Researcher: The target is the flavodoxin family protein BilS, from Erysipelotrichaceae.

Target sequence: MKYAIIYSSQTGNTALLAHHIQCYFKNDECVYYGPITNECIKADIIFIGFWTDKGTCDGPLSEFLKMLQSEKIFLFGTAGFGGSPQYFQTIINNIKSFINPSNQIVGTYMCQGKMPMSIRERYVQLAIENPHKFLPLIENFDEAFSHPDSNDFQKLTDILSTLPNHM

Starting minibinder: SAQEAVEQVQDDYANGKFKSASEYLAALREVKEILRGADDDDVDKQDADYFYYLLSEAEEAAAEEQ

Structure prediction before any mutation:
């Protein structure tokens, strides 16, 4: 199988998922691995990695997605807020709205990803005046801190094993 | 402003101003429309991300009441 991995990553969480996918397909031909590119990519499956920005992907990635035609696409990504399959599906649906129907979405995956410590520091200061609002945000930060974890990688592996593979 | 709208709906929820999940969801959807018209730097990124998480949770809660 020929495949490409194109991803956008702000804090490294999505890059970890991209690396895991590449390791899973180590016996297949990776024709591209890296950021958004203008180069013509000829692959059987294109893995598109995103980080969550305001309930969707970042602007440059959304513009790239709009240009894809007649491709097989696997969407993978991360969000700082987790524990809700509904939230992840909402993000996936928003991202799918950028993708022309000539493309086929062959799979999707999201997991929680760790957030920068500066965010926790901000929440602690704000919780002095508004603990009811900000204590739950600190709890989410602490839950996110270990993610992506080995269970997240195993769930991704399980999904990858179900893909139609023409090796 | 878009930032003020995001902050106000969260404060209103924390202060118990909504009588039901459906009323909360309606308020969140009004704020979502404001965010659709906003520029990237009109709302703090983390506050916007949290807003979309809350919206998804409110949609689930309102569906369970139906």
């Amino acid at each position: 199988m020929k495949y490409a991995i194109i991803y956008s990553s702000q804090t490294g969480n999505t890059a970890l998922l991209a690396h895991h996918i590449q390791c899973y397909f180590k016996n297949d031909e990776c024709v591209y691995y890296g950021p958004i590119t203008n180069e013509c990519i000829k692959a059987d499956i294109i893995f598109i990695g995103f980080w969550t920005d305001k309930g969707t992907c970042d602007g440059p990635l959304s513009e790239f997605l709009k240009m894809l035609q007649s491709e097989k696409i696997f969407l993978f990504g991360t969000a700082g807020f987790g524990g809700s399959p509904q939230y992840f599906q909402t993000i996936i649906n928003n991202i799918k709205s950028f993708i022309n129907p000539s493309n086929q979405i062959v799979g999707t995956y999201m997991c929680q990803g760790k957030m920068p410590m500066s965010i926790r520091e901000r929440y602690v200061q704000l919780a002095i005046e508004n603990p009811h609002k900000f204590l739950p945000l600190i709890e989410n930060f602490d839950e996110a801190f270990s993610h992506p974890d080995s269970n997240d990688f195993q769930k991704l592996t399980d999904i990858l094993s179900t893909l139609p593979n023409h090796m | 402003s878009a930032q003020e709208a995001v902050e106000q709906v969260q404060d209103d929820y924390a202060n118990g101003k909504f009588k039901s999940a459906s009323e909360y969801l309606a308020a969140l959807r009004e704020v979502k429309e404001i965010l659709r018209g906003a520029d990237d730097d009109d709302v703090d990124k983390q506050d916007a991300d949290y807003f979309y998480y809350l919206l998804s949770e409110a949609e689930e809660a309102a569906a369970e009441e139906q």

Modeller: Every structure and binding outcome here is computed, and none has been measured.

Researcher: What does Y50K do to the binder?

Modeller: It is predicted to weaken binding. Y50, in the binder's third helix, rests against target F81 and L137, while the lysine variant has no reliable placement. A charged tip probably suits that hydrophobic patch poorly.

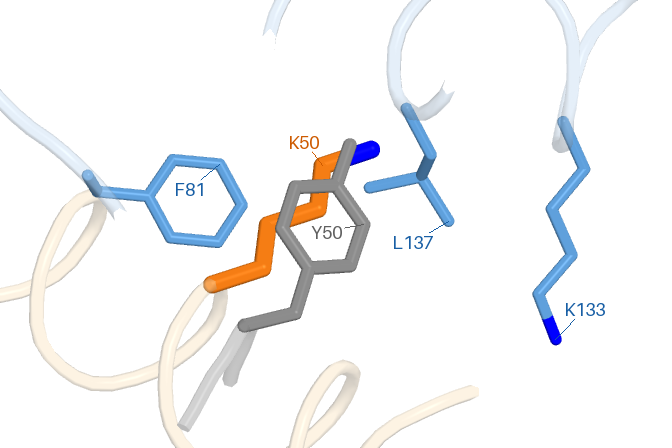
Y50K near target F81, K133 and L137, with the old side chain gray, the new one orange and target residues blue. Here and below, any dashes link polar atoms that lie close in one sampled model; the discussion ignores those that don't recur across predictions.

Researcher: And D47V+D49Q, in the same helix?

Modeller: Computed binding falls sharply. D47 forms a salt bridge with target R122, which valine cannot make. D49 hydrogen-bonds to the backbone of target K54 and touches F81, though it lies near the like-charged target D53. The variant's pose is uncertain, and neither mutation can be blamed individually.

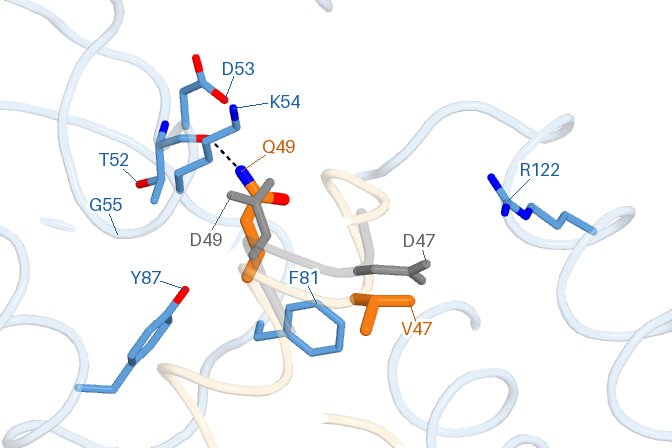
D47V+D49Q near target D53, K54, F81 and R122.

Researcher: What about E60I, further along?

Modeller: Predicted binding is about the same, so E60 stays. The glutamate only grazes target S84 and Q86. Isoleucine sits more closely against Q86, but that contact seems to add little.

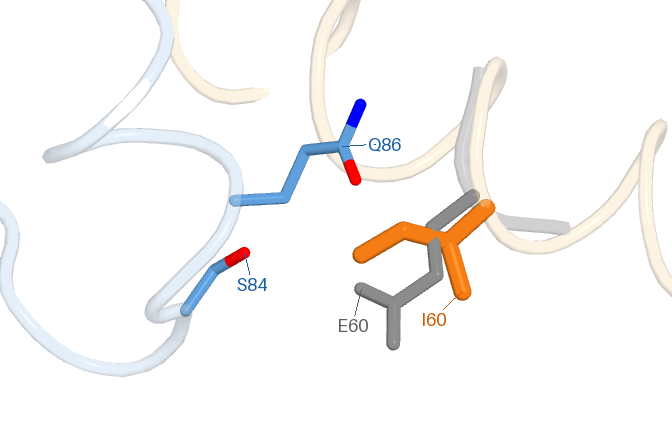
E60I beside target S84 and Q86.

Researcher: How does Y50P fare?

Modeller: It is expected to hurt. The ring that meets target F81 and L137 is gone, and no dependable pose emerges. Proline also lacks the backbone NH that a helix uses for hydrogen bonding, so it may distort this stretch.

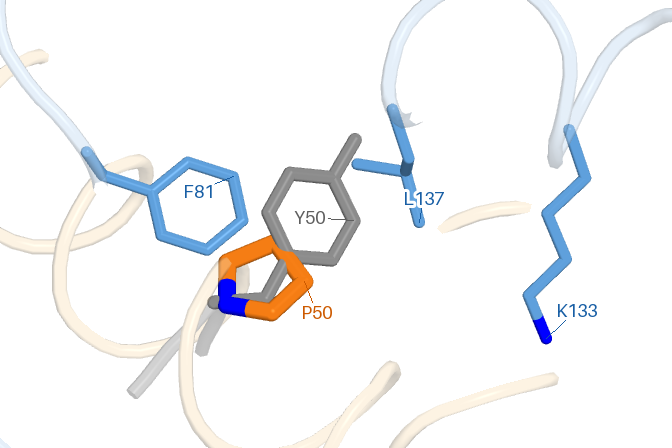
Y50P near target F81, K133 and L137.

Researcher: What about V43Q, in the loop before the third helix?

Modeller: Computed binding goes down, and the binder's placement becomes unclear. V43 only brushes target K54, so its contacts don't explain the loss.

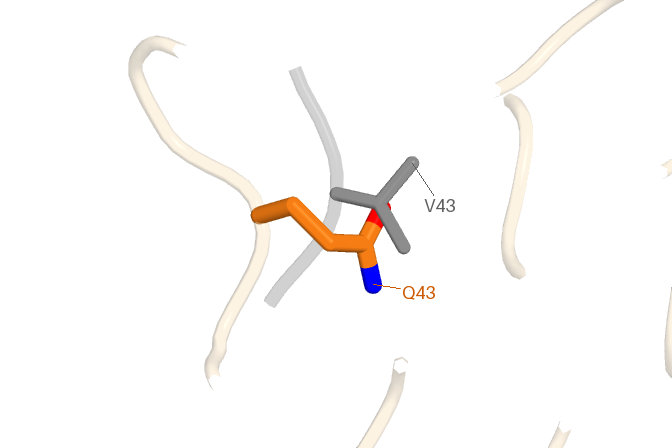
V43Q, with no target residue close enough to be drawn.

Researcher: And D41K+D49S?

Modeller: Together they are predicted to weaken binding, leaving no trustworthy pose. The loop residue D41 lies at the fringe of target K54, where a lysine could be repelled. Serine may be too short to reproduce D49's bond to the K54 backbone. Either could be responsible.

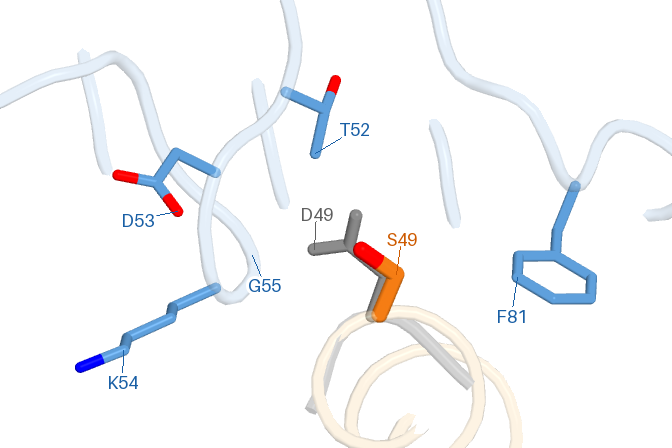
D49S near target T52, D53, K54, G55 and F81.

Researcher: What does D49F do alone?

Modeller: It is expected to hurt badly, and the variant cannot be placed with confidence. Phenylalanine removes the like charge near target D53, but its side chain cannot hydrogen-bond to the K54 backbone. That bond, or aspartate's small size, probably matters more than the repulsion.

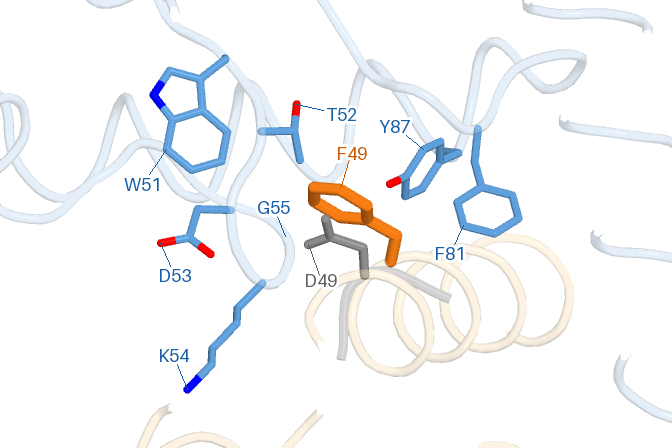
D49F near target W51, D53, K54 and F81.

Researcher: What happens with E57K?

Modeller: Computed binding goes up, making this the best design so far. E57, in the third helix, hydrogen-bonds to target S84, whereas lysine hardly reaches it. Binder Q10 also loses its hydrogen bond to target K133. The contacts don't account for the gain.

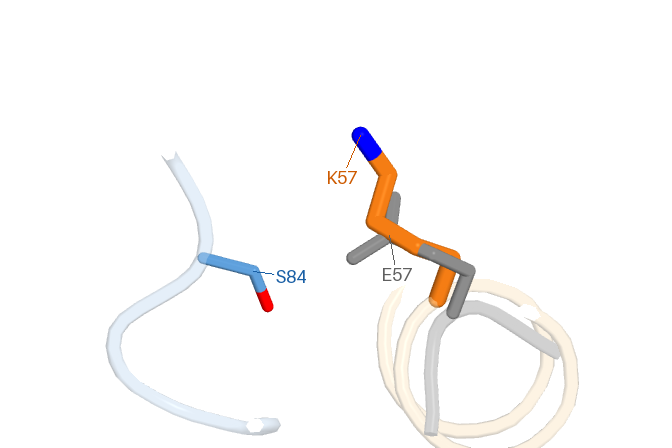
E57K beside target S84.

Researcher: With K57 in place, what about Y53M+S56N?

Modeller: Predicted binding drops steeply. Methionine still meets target F81 and Y87, as the tyrosine does. Asparagine keeps S56's contact with target Y87, loses Q86 and adds a hydrogen bond to T90. Elsewhere, binder A14 leaves target H132 and K133, and binder D40 trades its backbone bond to K54 for a salt bridge while nearing target D53. Losing the aromatic ring may matter, but the two mutations can't be separated.

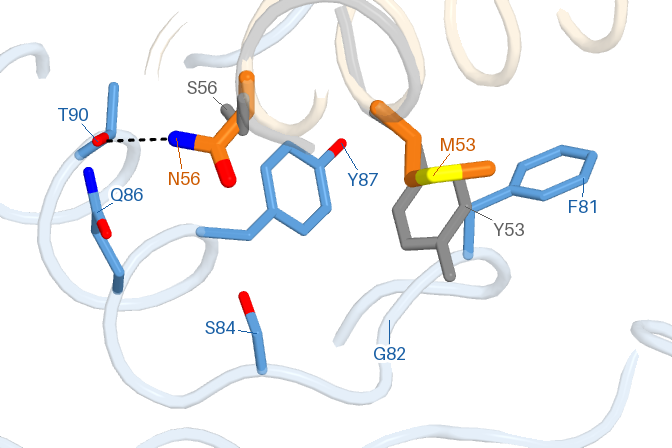
Y53M+S56N near target F81, Q86, Y87 and T90.

Researcher: And Y50V?

Modeller: Computed binding is essentially unchanged, so Y50 is retained. Valine touches the same target F81 and L137, suggesting that a hydrophobic side chain can serve here without a ring. Binder D40 gains a salt bridge to target K54 and binder Q46 a hydrogen bond to target Y123, while binder K45 loses its bond to the target T52 backbone.

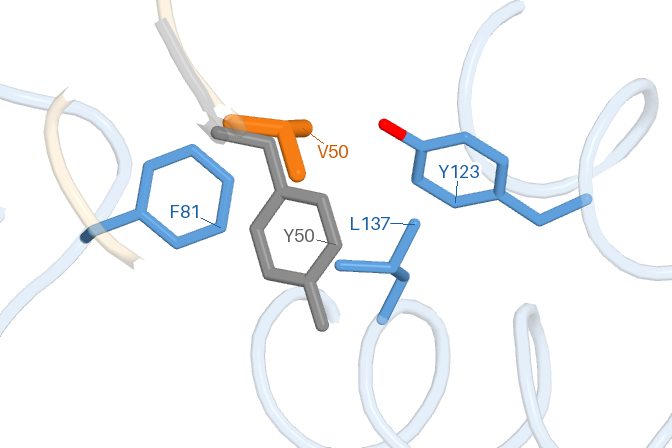
Y50V near target F81, Y123 and L137.

Researcher: What does Y53R do?

Modeller: It is predicted to weaken binding. Arginine keeps the tyrosine's contacts with target F81 and Y87, reaches S84, and hydrogen-bonds to the backbone of G82 and G83. Binder D47 loses its salt bridge to target R122. The new bonds may not make up for losing a ring beside two aromatic residues.

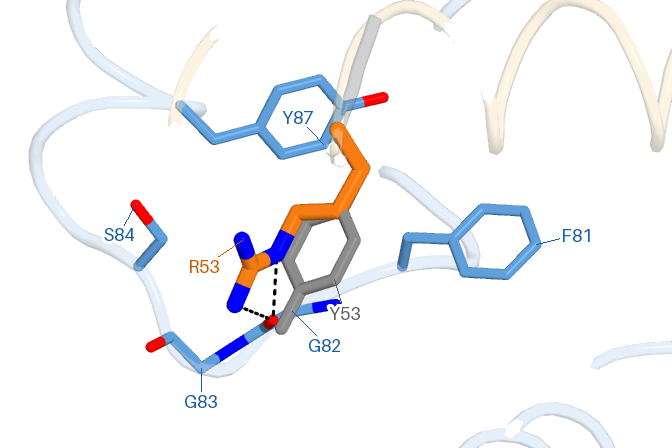
Y53R near target F81, G82, G83, S84 and Y87.

Researcher: How about Q46P, near the start of that helix?

Modeller: Computed binding declines. Both glutamine and proline lie against target I119, so the contacts offer no explanation. Proline's rigid backbone may be the cost.

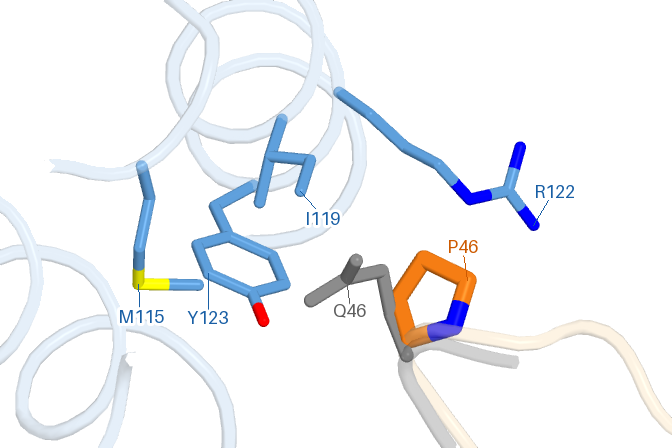
Q46P near target M115, I119, R122 and Y123.

Researcher: And D49E?

Modeller: It is expected to hurt a great deal. Glutamate keeps the bond to the target K54 backbone, but now presses against target D53, K54 and F81, bringing like charges together at D53. Binder K45 loses its bond to target T52, and binder A14 its contact with target K133. The site seems to fit aspartate's length closely.

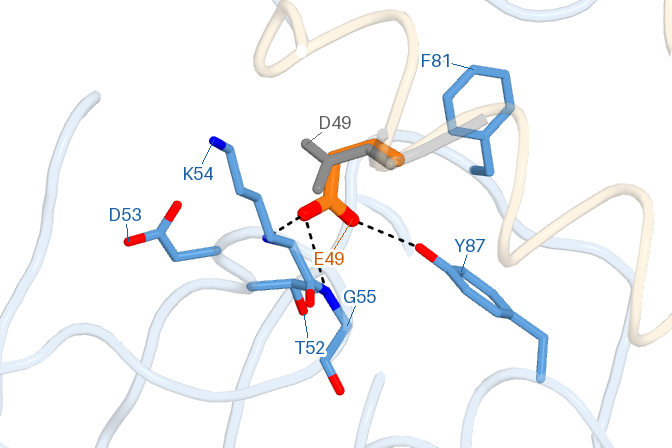
D49E near target T52, D53, K54 and F81.

Researcher: What comes of Y52R+E59P?

Modeller: Computed binding plunges, with no credible pose. Binder Y52 lies against target K54 and G55, where arginine would bring a positive charge near a lysine. E59 only skims target Q86, but proline there could disrupt the helix. Their shares of the loss are unknown.

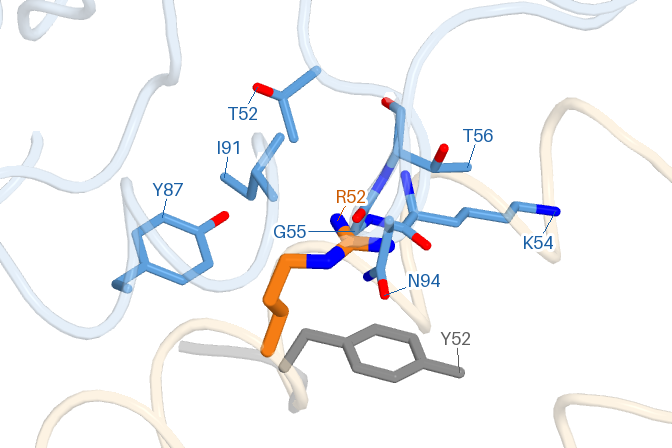
Y52R laid onto the earlier design's pose, near target K54, G55, Y87 and N94.

Researcher: What about Y50P on the design carrying K57?

Modeller: Here it is predicted to weaken binding severely, again without a settled pose. Since valine can take over the contacts with target F81 and L137, proline's effect on the helix is a likelier cause than the missing ring.

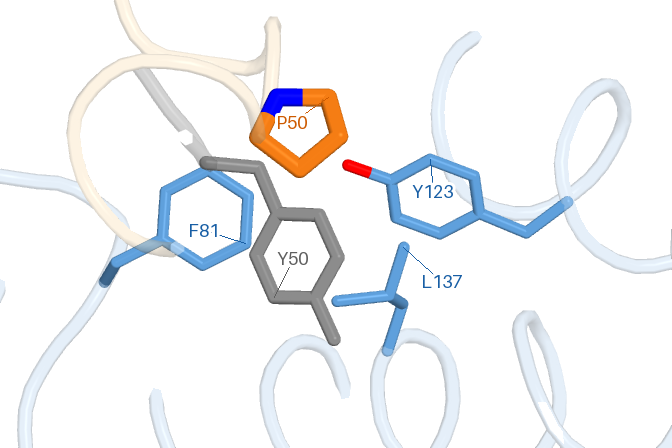
Y50P near target F81, Y123 and L137.

Researcher: And A38S+Y52W?

Modeller: The pair is expected to help and becomes the best design so far. Tryptophan keeps the tyrosine's contact with target G55, hydrogen-bonds to the K54 backbone and extends to T90 and N94. Binder S56 gains a hydrogen bond to target T90, while binder D47 loses its salt bridge to R122. Neither alanine nor serine at loop position 38 has a steady target contact. The larger ring and its NH donor are a plausible cause, but no variant isolates them.

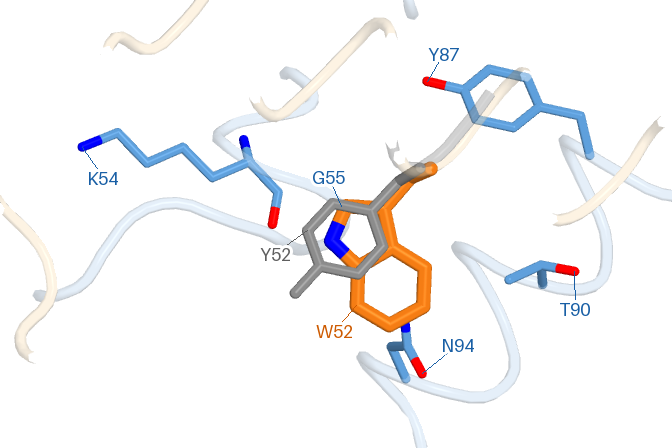
Y52W near target K54, G55, Y87, T90 and N94.

Researcher: Building on that, what does Y24L do in the second helix?

Modeller: It is predicted to strengthen binding, so L24 joins the best design so far. Neither side chain makes lasting contact with the target, and the only new contact is binder E60 against target Q86. The effect may be indirect, through how the binder's helices fit together.

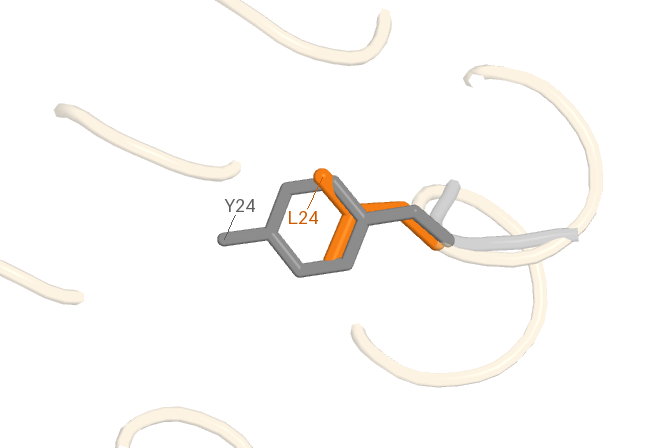
Y24L, with no target residue close enough to be drawn.

Researcher: How does A14E fare in the first helix?

Modeller: Computed binding goes down. Glutamate touches target H132 and K133 just as alanine does. However, K133 loses its salt bridge with binder D11, pairing instead with binder D47 and hydrogen-bonding to binder Q10. The larger, charged side chain may upset a better arrangement around that lysine.

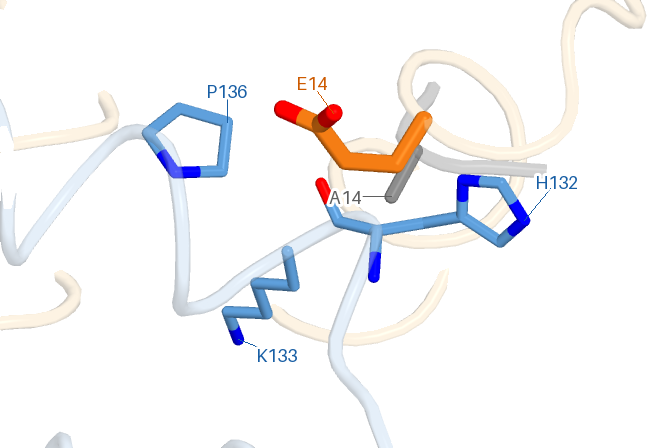
A14E near target H132, K133 and P136.

Researcher: And Y53D+S56T?

Modeller: They are expected to hurt. Threonine preserves serine's contacts with target Q86 and Y87 and its hydrogen bond to T90. The new aspartate still touches target F81 and Y87, while binder D49 gains contact with F81 and a bond to the target G55 backbone. A small charged group probably suits those rings less well than tyrosine, though the threonine could contribute too.

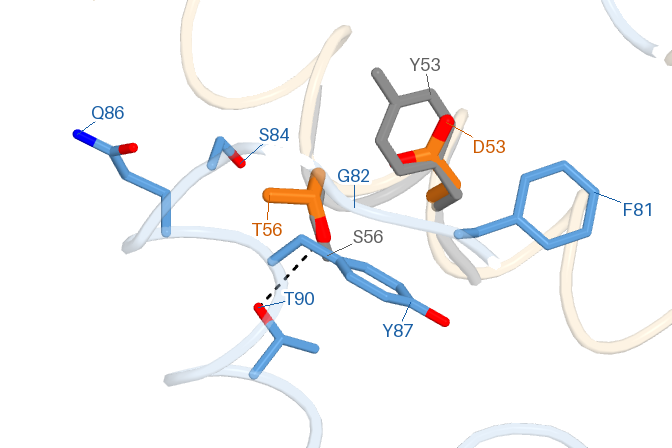
Y53D+S56T near target F81, Q86, Y87 and T90.

Researcher: Which design comes out best overall?

Modeller: The one carrying Y24L+A38S+Y52W+E57K. Its predicted binding is far stronger than the starting design's, and its interface is modelled with confidence.

Final sequence: SAQEAVEQVQDDYANGKFKSASELLAALREVKEILRGSDDDDVDKQDADYFWYLLSKAEEAAAEEQ

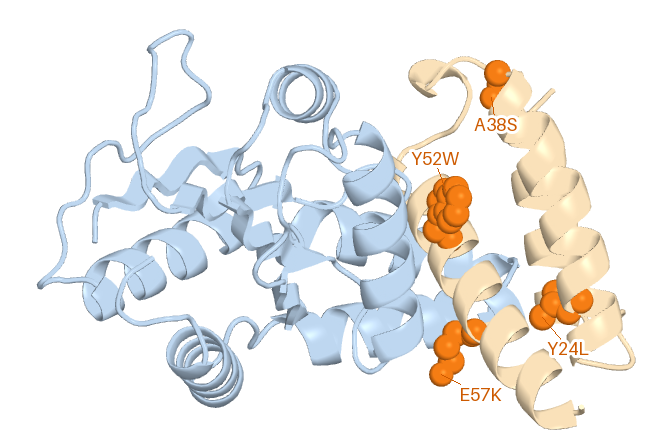
The final complex, with the target pale blue, the binder pale orange and side chains that differ from the start as orange spheres.

Researcher: So what does this target want from a binder?

Modeller: The predictions favor an interface carried by the third helix. They prefer aspartate at binder position 49, bonded to the target K54 backbone, and a hydrophobic side chain at 50, tyrosine or valine, against target F81 and L137. Tyrosine does best at 53, beside target F81 and Y87. Tryptophan at 52, which arrives together with S38, spans target K54, G55 and T90, and serine at 56 also bonds to T90.

Around that core, binder D40 and V43 make backbone hydrogen bonds with target K54, and D44 pairs with target R122. Binder K45 meets target W51 and T52, and Q46 meets target I119. In the first helix, the small A14 fits against target H132 and K133, while D11 pairs with K133. K57 and L24 are favored for reasons the contacts leave open.

The predictions argue against larger side chains at binder position 49, proline at 46 or 50, lysine at 50, arginine at 53, glutamine at 43 and glutamate at 14. Added contacts alone are a poor guide, since several variants gain hydrogen bonds while their computed binding falls.